Q: The target is a DksA C4-type domain-containing protein from Actinomycetota.

Target sequence: MDDPFDHIRARFSRLYEPYISIGKGWYPLLLELDAELTTIDPDLRYAQIKEKWGELRVYTTSDIDVVRAAIHRAEAKSRITCESCGAAGSMCKRGSWYRTLCESCAAESNYVPHQAR

Starting nanobody, numbered sequentially along the chain: QVQLVESGGGLVQAGDSLRLSCAASGRTSSIRVLGWFRQAPGKERERVASILWNGDFTDYADSVKGRFTISRDNAKRTLYLQMNTLKPEDTAVYYCAAVGPGEVIYWGQGTQVTVSS

Co-folded model of the target and the binder:
């Protein structure tokens, strides 16, 4: 993996594989979230970090409300950030696949704009 | 501080189902992650399945996906592994594991599962 997440992978729980599956456009978003979570709960461990249905999804060992709120804010920001390039984006679809993309990245990969419900 | 006791192992035939249980006692409020591991003779202990204490995310080894289901009942402080369509390759000692703060791991004593053809 040629991503900047060695330190984040080191924070995964011992009972989970350190699976991180997101596009480069969301790299700064995840790095910012990790820094915030480190301040809030330094003993927090990750279980999985991925894109699902066009949104960032982060699962952790922590149940405290401040952690939940921080993750929710990052997930909300992912809904308006192109997963491919980081520019302003919106929900797009291709068949049954959903991603948040800017117009140019959507066109390159045959995604079309989708109205979220 | 956390004690884990497995039960439900035994001798079964290929194709059968078996349900393992793991009773947790002691300071169970500190548990953050639960899992099942197994160790066949002459092999390293391998992860079978894991689940966050809050239930938000489960993961499985590729060799058991679709056949095994991990679950928990927090009111009873019990972890389960439902094993369907058992194969001789599933023969192993199965261990319950729990992880708390600081990534401290607690292990059960193990329960033998033997699958004959």
């Amino acid at each position: 993996m040629d991503d900047p997440f060695d330190h984040i992978r080191a924070r995964f729980s011992r009972l989970y594989e350190p699976y991180i599956s997101i596009g480069k456009g969301w790299y700064p978003l995840l790095l910012e979230l990790d820094a915030e979570l480190t301040t809030i709960d330094p003993d927090l461990r990750y279980a999985q970090i991925k894109e699902k249905w066009g949104e960032l999804r982060v699962y952790t060992t922590s149940d405290i409300d401040v952690v939940r709120a921080a993750i929710h804010r990052a997930e909300a920001k992912s809904r308006i950030t192109c997963e491919s390039c980081g520019a302003a984006g919106s929900m797009c679809k291709r068949g049954s696949w959903y991603r948040t993309l800017c117009e140019s990245c959507a066109a390159e990969s045959n995604y079309v704009p989708h109205q979220a419900r | 501080q956390v004690q884990l006791v497995e039960s439900g192992g035994g001798l079964v035939q290929a194709g059968d189902s078996l349900r393992l249980s793991c009773a947790a006692s002691g300071r169970t409020s500190s548990i953050r992650v639960l899992g099942w591991f197994r160790q066949a003779p002459g092999k390293e202990r391998e992860r079978v399945a894991s689940i966050l204490w809050n239930g938000d995310f489960t993961d499985y080894a590729d060799s058991v996906k679709g056949r095994f289901t991990i679950s928990r009942d927090n009111a009873k402080r019990t972890l389960y592994l439902q094993m369907n369509t058992l194969k001789p390759e599933d023969t192993a000692v199965y261990y319950c594991a729990a992880v708390g703060p600081g990534e401290v791991i607690y292990w059960g004593q193990g329960t033998q599962v033997t699958v004959s053809s």

A: Every structure here, and every gain, loss or lack of change, is a computational estimate rather than a measurement.

Q: What happens when the nanobody takes the edits V33W, G35Y, G102N and E103Q?

A: They are predicted to weaken binding greatly. The pose shifts: position 33 moves from target Leu15 and Tyr16 to Lys24 and Pro28, and position 103 leaves target Ser13, Arg14 and Arg45 for Thr81, Ala87 and Ala88. The new aromatic rings may be too bulky to fit around target Leu15. The starting design remains the baseline.

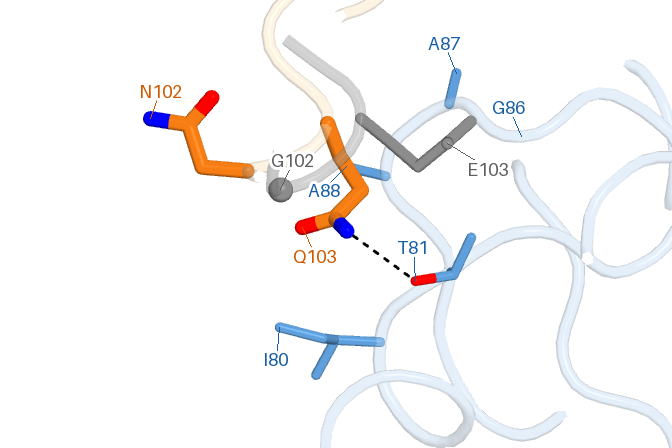
E103Q and G102N near target Thr81, Ala87 and Ala88, with the old binder laid onto the new pose, old side chains gray, new ones orange and target residues blue. Only one of the repeated predictions is pictured each time, with dashes for its possible hydrogen bonds; the text goes by what most predictions agree on, which may be fewer bonds.

Q: What about V33A with P101D?

A: Predicted binding is essentially unchanged, so the baseline stays. In CDR1, Ala33 still rests against target Leu15 but no longer reaches Tyr16, suggesting that valine's extra carbons are dispensable. Position 101 has no lasting contact before or after.

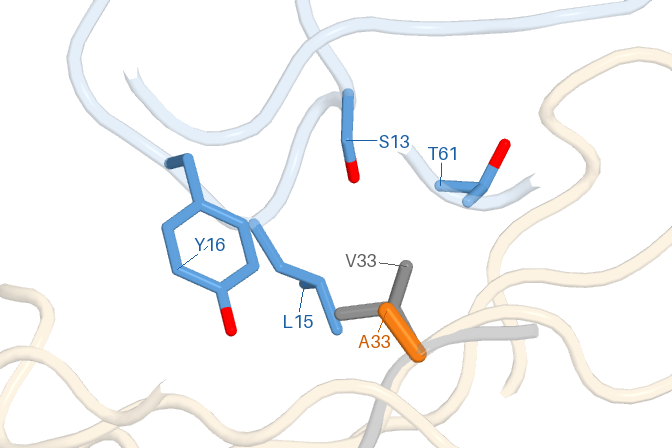
V33A beside target Leu15 and Tyr16.

Q: And L34Q, L52V, F57Y and A97G?

A: This mutant is predicted to destabilize the complex severely, and no reliable pose emerges. In the baseline's CDR2, Leu52 and Phe57 both lie against target Tyr16 and Ala47. Shortening one and adding a hydroxyl to the other could spoil that hydrophobic fit, though the other edits may contribute.

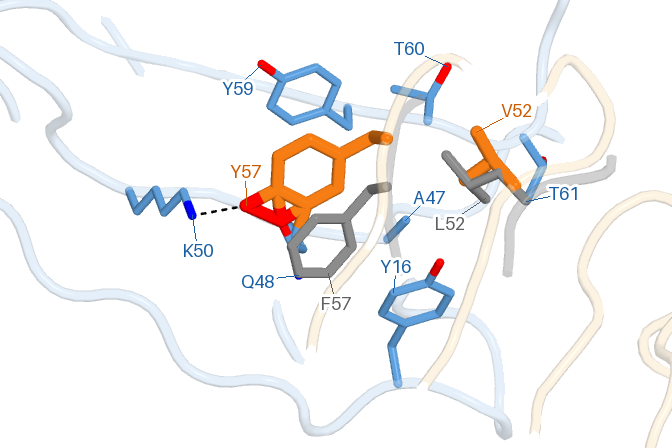
F57Y and L52V with target Tyr16, Ala47 and Tyr59.

Q: How do N54Q and D56Y fare?

A: The pair is predicted to weaken binding. Binder Asn54 hydrogen-bonds to target Asp63, whereas the longer glutamine merely leans on it. Tyr56 finds no stable partner and removes a negative charge near target Arg68. Either loss could matter.

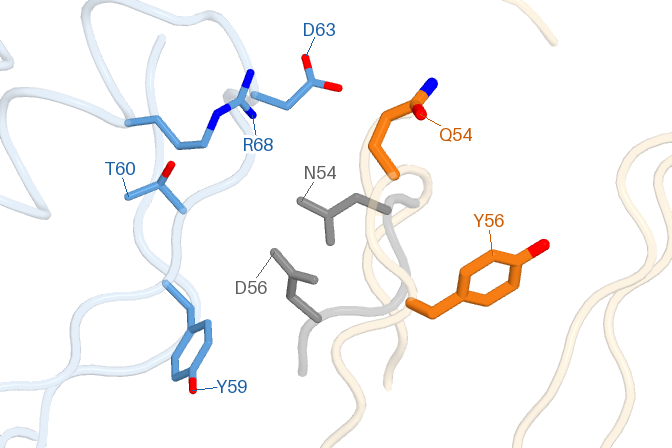
N54Q and D56Y near target Asp63 and Arg68.

Q: What do V33F, S50I and P101H do?

A: They are predicted to weaken binding sharply, leaving the pose uncertain. Binder Val33 and Ser50 sit against target Leu15 and Tyr16, with Ser50 hydrogen-bonding to the Leu15 backbone. Isoleucine lacks the hydroxyl for that bond, and both larger side chains probably crowd the spot.

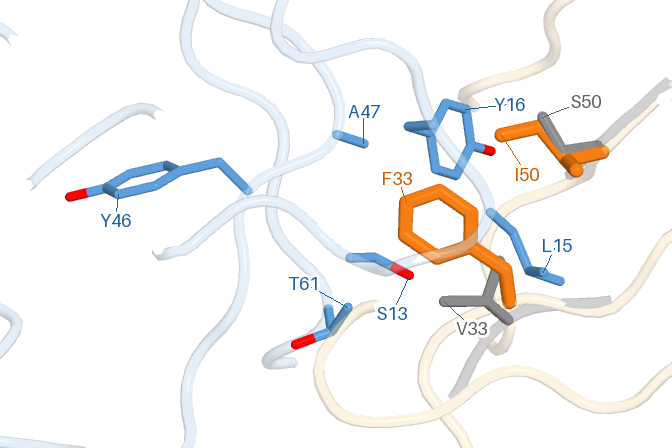
V33F and S50I, laid onto the earlier pose, beside target Leu15 and Tyr16.

Q: Suppose the edits are R32S, L34Y, G35S and S50K?

A: These are predicted to destabilize the complex. The nanobody binds in a different pose, with position 32 trading target Asp43 and Thr61 for Lys24 and Tyr27. Lys50 only grazes the target's N-terminal stretch, perhaps because it is too long for serine's place beside target Leu15.

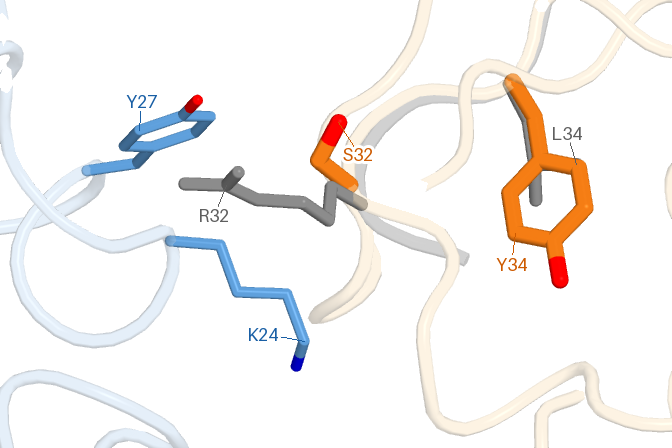
R32S and L34Y with target Lys24 and Tyr27, the old binder laid onto the new pose.

Q: What comes of L52A and F57L?

A: Together they are predicted to destabilize the complex greatly, with no dependable pose. Binder Leu52 and Phe57 jointly cover target Tyr16, Ala47, Gln48, Tyr59, Thr60 and Thr61. Shrinking both likely leaves too little nonpolar surface to fill that patch.

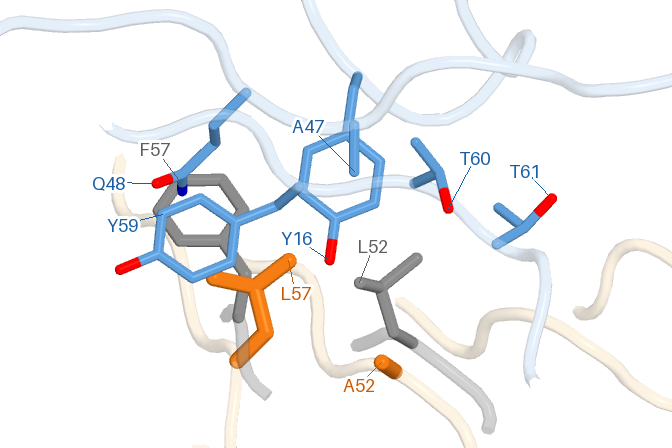
F57L and L52A with target Tyr16, Ala47, Gln48 and Tyr59.

Q: How about L34A, P101R and G102R?

A: This combination is predicted to strengthen binding and becomes the baseline. In CDR3, Arg102 hydrogen-bonds through its backbone to target Asp43, and Arg101 comes close to the same acid, where positive charge plausibly helps. Ala34, like the leucine, just brushes target Leu15. Binder Asn54 also switches from target Asp63 to the backbone of Thr60 and Ser62.

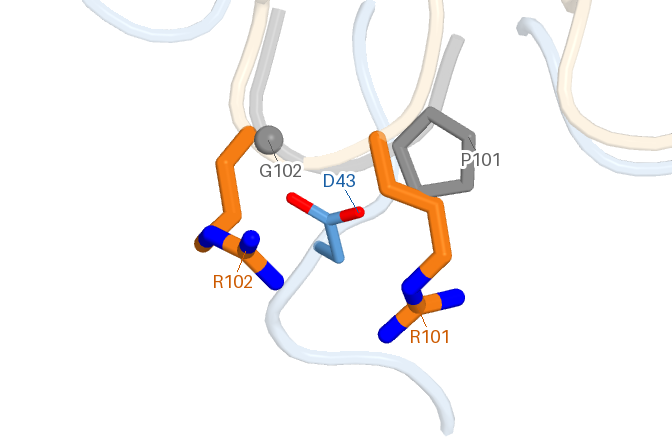
G102R and P101R near target Asp43.

Q: What is the effect of R32H, V33W and S50Y?

A: They are predicted to weaken binding drastically, and the nanobody has no convincing placement. Baseline Arg32 forms a salt bridge with target Asp43, which the shorter, mostly neutral histidine is unlikely to keep. Large rings at 33 and 50 probably also collide with target Leu15 and Tyr16.

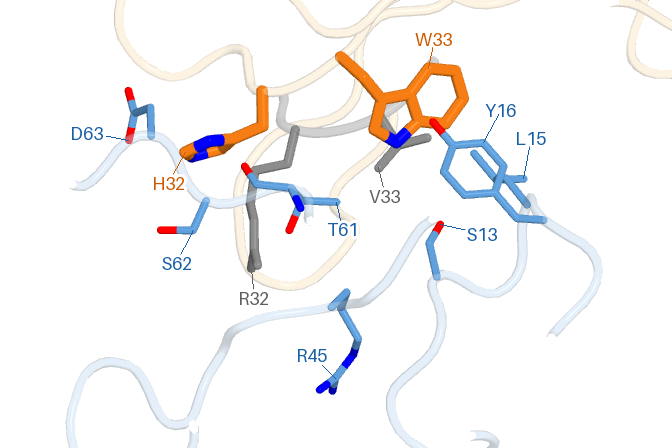
R32H and V33W near target Leu15, Tyr16 and Thr61.

Q: And I51V, F57S and V99P?

A: The mutant is predicted to destabilize the complex. Positions 51 and 57 keep their backbone hydrogen bonds to target Tyr16, but Ser57 gives up the ring's packing on target Tyr16, Ala47 and Gln48. Its new hydrogen bond to Gln48 apparently does not compensate. Position 99 also loses target Arg14, and binder Arg32 swaps target Asp43 for Asp63.

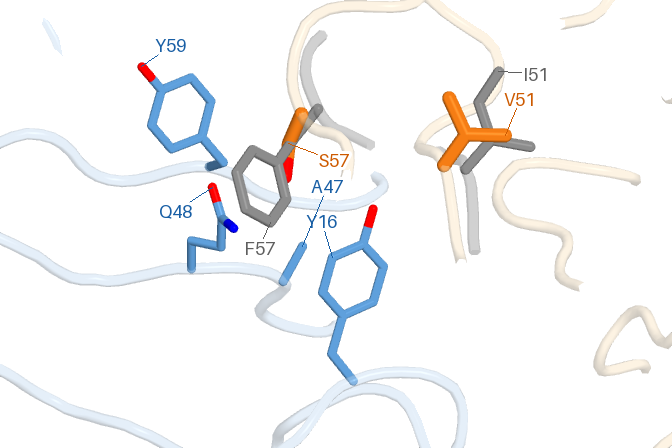
F57S and I51V with target Tyr16, Gln48 and Tyr59.

Q: What follows from R32Y, V33L, I51A and I105V?

A: These edits are predicted to weaken binding severely, and no pose can be trusted. Tyr32 cannot form arginine's salt bridge to target Asp43, Leu33 adds bulk beside target Leu15, and Val105 offers less surface to target Arg14. Their separate effects are unknown.

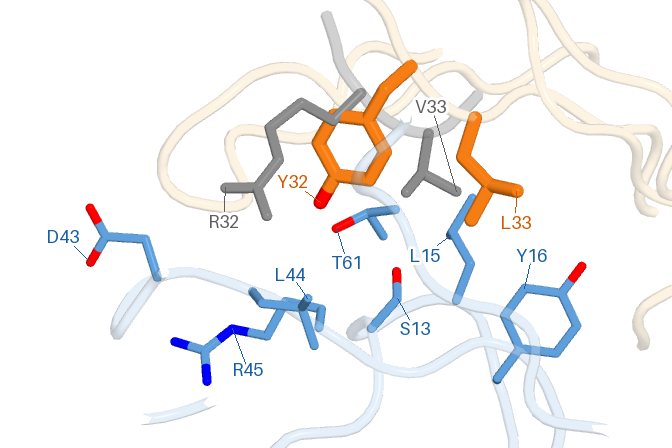
R32Y and V33L near target Leu15, Tyr16 and Asp43.

Q: What about V33A with T58S?

A: The pair is predicted to stabilize the complex and is carried forward as the baseline. The contacts do not explain why: Ala33 only skims target Ser13 and Leu15, Ser58 is as marginal to target Tyr16 as threonine, and binder Arg32 loses contacts with target Asp43. Since V33A also appears in a neutral mutant, it cannot take the credit alone.

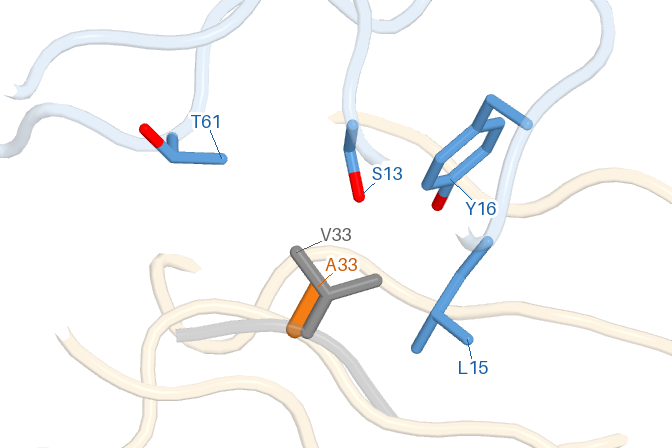
V33A beside target Ser13, Leu15 and Tyr16.

Q: How do A98R, R102I, V104E and I105L turn out?

A: They are predicted to strengthen binding, and the baseline adopts them all. Leu105 keeps isoleucine's contact with target Arg14, while binder Glu103 gains a hydrogen bond to target Ser13. Ile102 loses the backbone bond to target Asp43, and Arg98 and Glu104 make little or no contact. The benefit may be indirect, through the shape of CDR3.

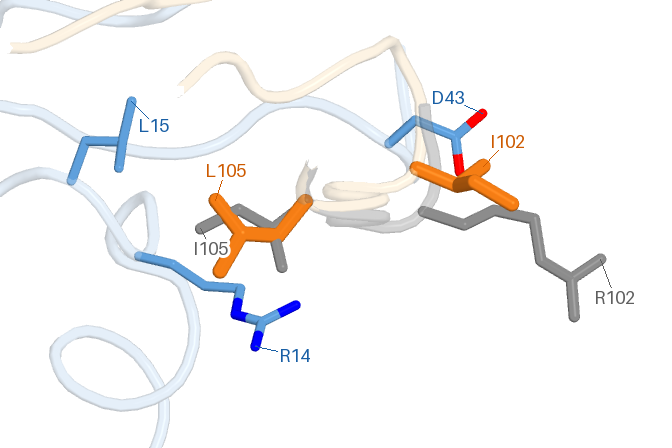
I105L and R102I with target Arg14, Leu15 and Asp43.

Q: What do G35E, L52F and D56L do?

A: This set is predicted to destabilize the complex greatly, leaving no credible pose. Baseline Asp56 now forms a salt bridge with target Arg68, which leucine cannot make. Phe52 may overfill the space by target Tyr16 and Ala47, and Glu35 would put a charge beside nonpolar target Leu15.

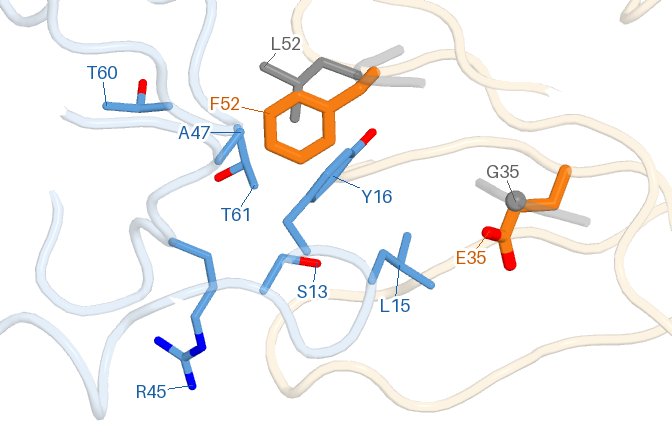
L52F and G35E near target Leu15, Tyr16 and Ala47.

Q: And S50D, L52I, D56Q and L105P?

A: They are predicted to weaken binding substantially. Asp50 loses serine's hydrogen bonds to target Leu15 and Tyr16, Ile52 no longer reaches target Tyr59 or Thr60, and Gln56 drops the salt bridge to target Arg68. Pro105 slips from target Arg14 to Leu15. Damage is spread too widely to blame one edit.

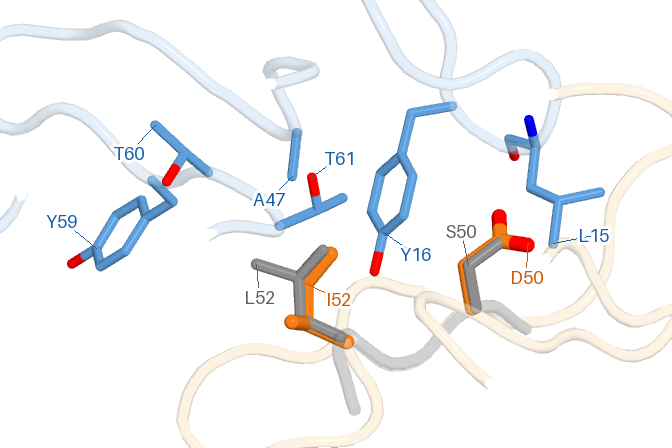
L52I and S50D with target Leu15, Tyr16 and Tyr59.

Q: What happens with R32H, I102Y and L105Y?

A: The mutant is predicted to destabilize the complex strongly, although the local contacts offer little explanation. His32 adds a hydrogen bond to target Thr61, Tyr102 stays marginal to target Asp43, and Tyr105 spans target Arg14 and Leu15. Binder Glu103 loses target Ser13 while gaining a salt bridge to Arg45, so CDR3 may be displaced.

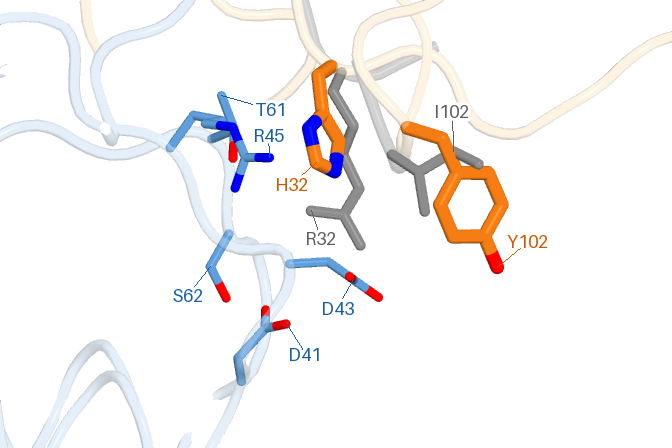
R32H and I102Y near target Asp43 and Thr61.

Q: How about A34L, N54Y and I102G?

A: These are predicted to weaken binding. Tyr54 rests on target Asp63 instead of hydrogen-bonding to the backbone of Thr60 and Ser62. Nearby, binder Leu52 loses target Tyr59 and binder Asp56 loses target Arg68, suggesting that CDR2 is less well seated. Positions 34 and 102 have little contact either way.

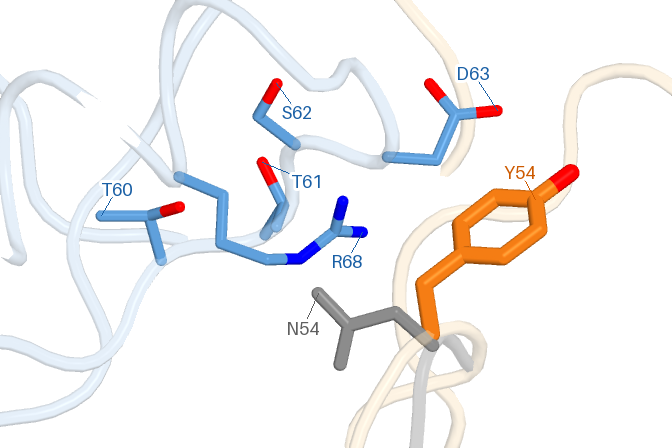
N54Y beside target Thr60, Ser62 and Asp63.

Q: And A34L, N54R, R98A and I102G?

A: The edits are predicted to destabilize the complex. Arg54 forms a salt bridge with target Asp63, but asparagine's bonds to the target backbone disappear, as do the same Leu52 and Asp56 contacts on the binder. Charge pairing seems a poor substitute here, though both this mutant and the previous one also carry A34L and I102G.

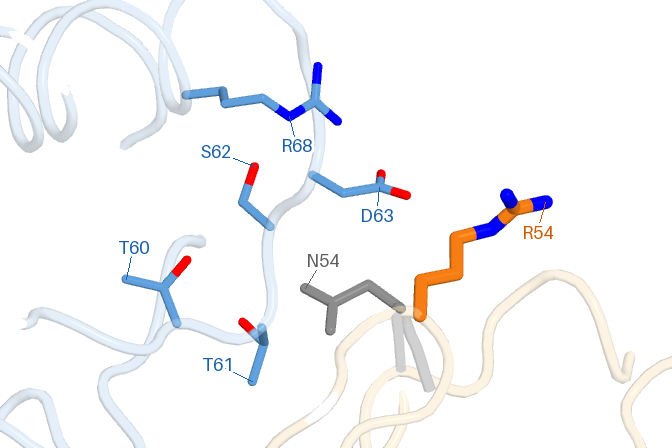
N54R beside target Ser62, Asp63 and Arg68.

Q: What do N54S and L105Y do?

A: They are predicted to weaken binding greatly. Ser54 seems too short to reach the backbone of target Thr60 and Ser62, and only brushes Asp63. Tyr105 again spreads over target Arg14 and Leu15. Both mutants containing it fare very poorly, so that ring is also suspect.

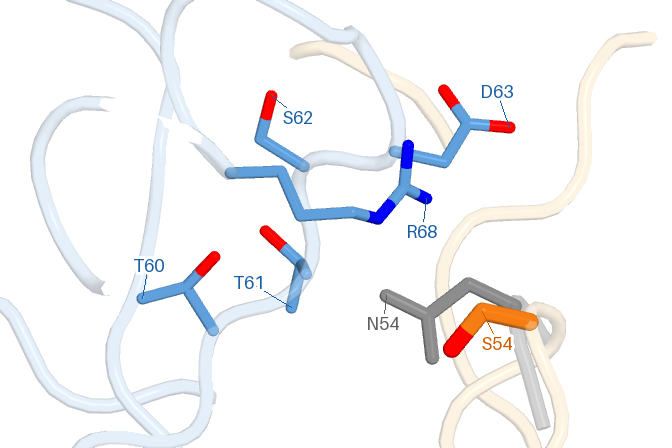
N54S beside target Thr60, Ser62 and Asp63.

Q: Which design is best overall?

A: The last baseline is predicted to bind far more strongly than the start, with a confidently modelled interface. It carries V33A, L34A, T58S, A98R, P101R, G102I, V104E and I105L.

Final sequence: QVQLVESGGGLVQAGDSLRLSCAASGRTSSIRAAGWFRQAPGKERERVASILWNGDFSDYADSVKGRFTISRDNAKRTLYLQMNTLKPEDTAVYYCARVGRIEELYWGQGTQVTVSS

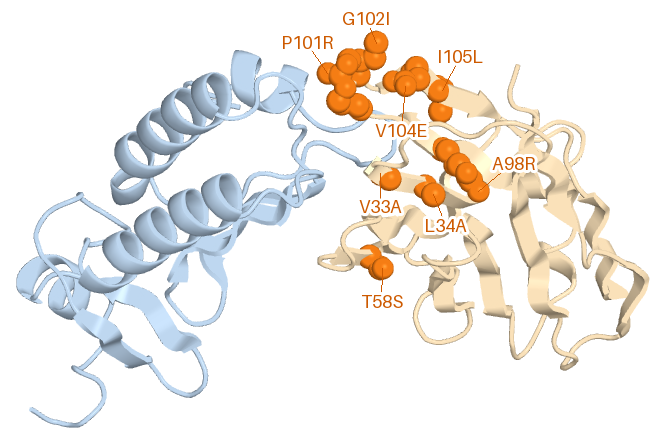
The whole final complex, with the target pale blue, the binder pale orange and side chains that differ from the start as orange spheres.

Q: What does this target want from a binder?

A: The predictions favor a close fit around target Leu15 and Tyr16: small side chains at binder positions 33, 35 and 50, with Ser50 hydrogen-bonding to the target backbone and Phe37 and Val99 against Leu15. Binder Leu52 and Phe57 supply hydrophobic cover for target Tyr16, Ala47 and Tyr59.

Around that core, they favor the amide of binder Asn54 for the backbone of target Thr60 and Ser62, and the acid Asp56 for target Arg68. Binder Arg32 lies on target Thr61, and in the final model Arg101 pairs with target Asp43. Binder Glu103 holds target Ser13 and Arg14, with aliphatic Leu105 alongside.

The predictions argue against bulk at binder positions 33, 35 and 50, reshaping 52 or 57, replacing Arg32, Asn54 or Asp56, and tyrosine or proline at 105. Because every mutant combines edits, these preferences are inferred from patterns rather than isolated effects.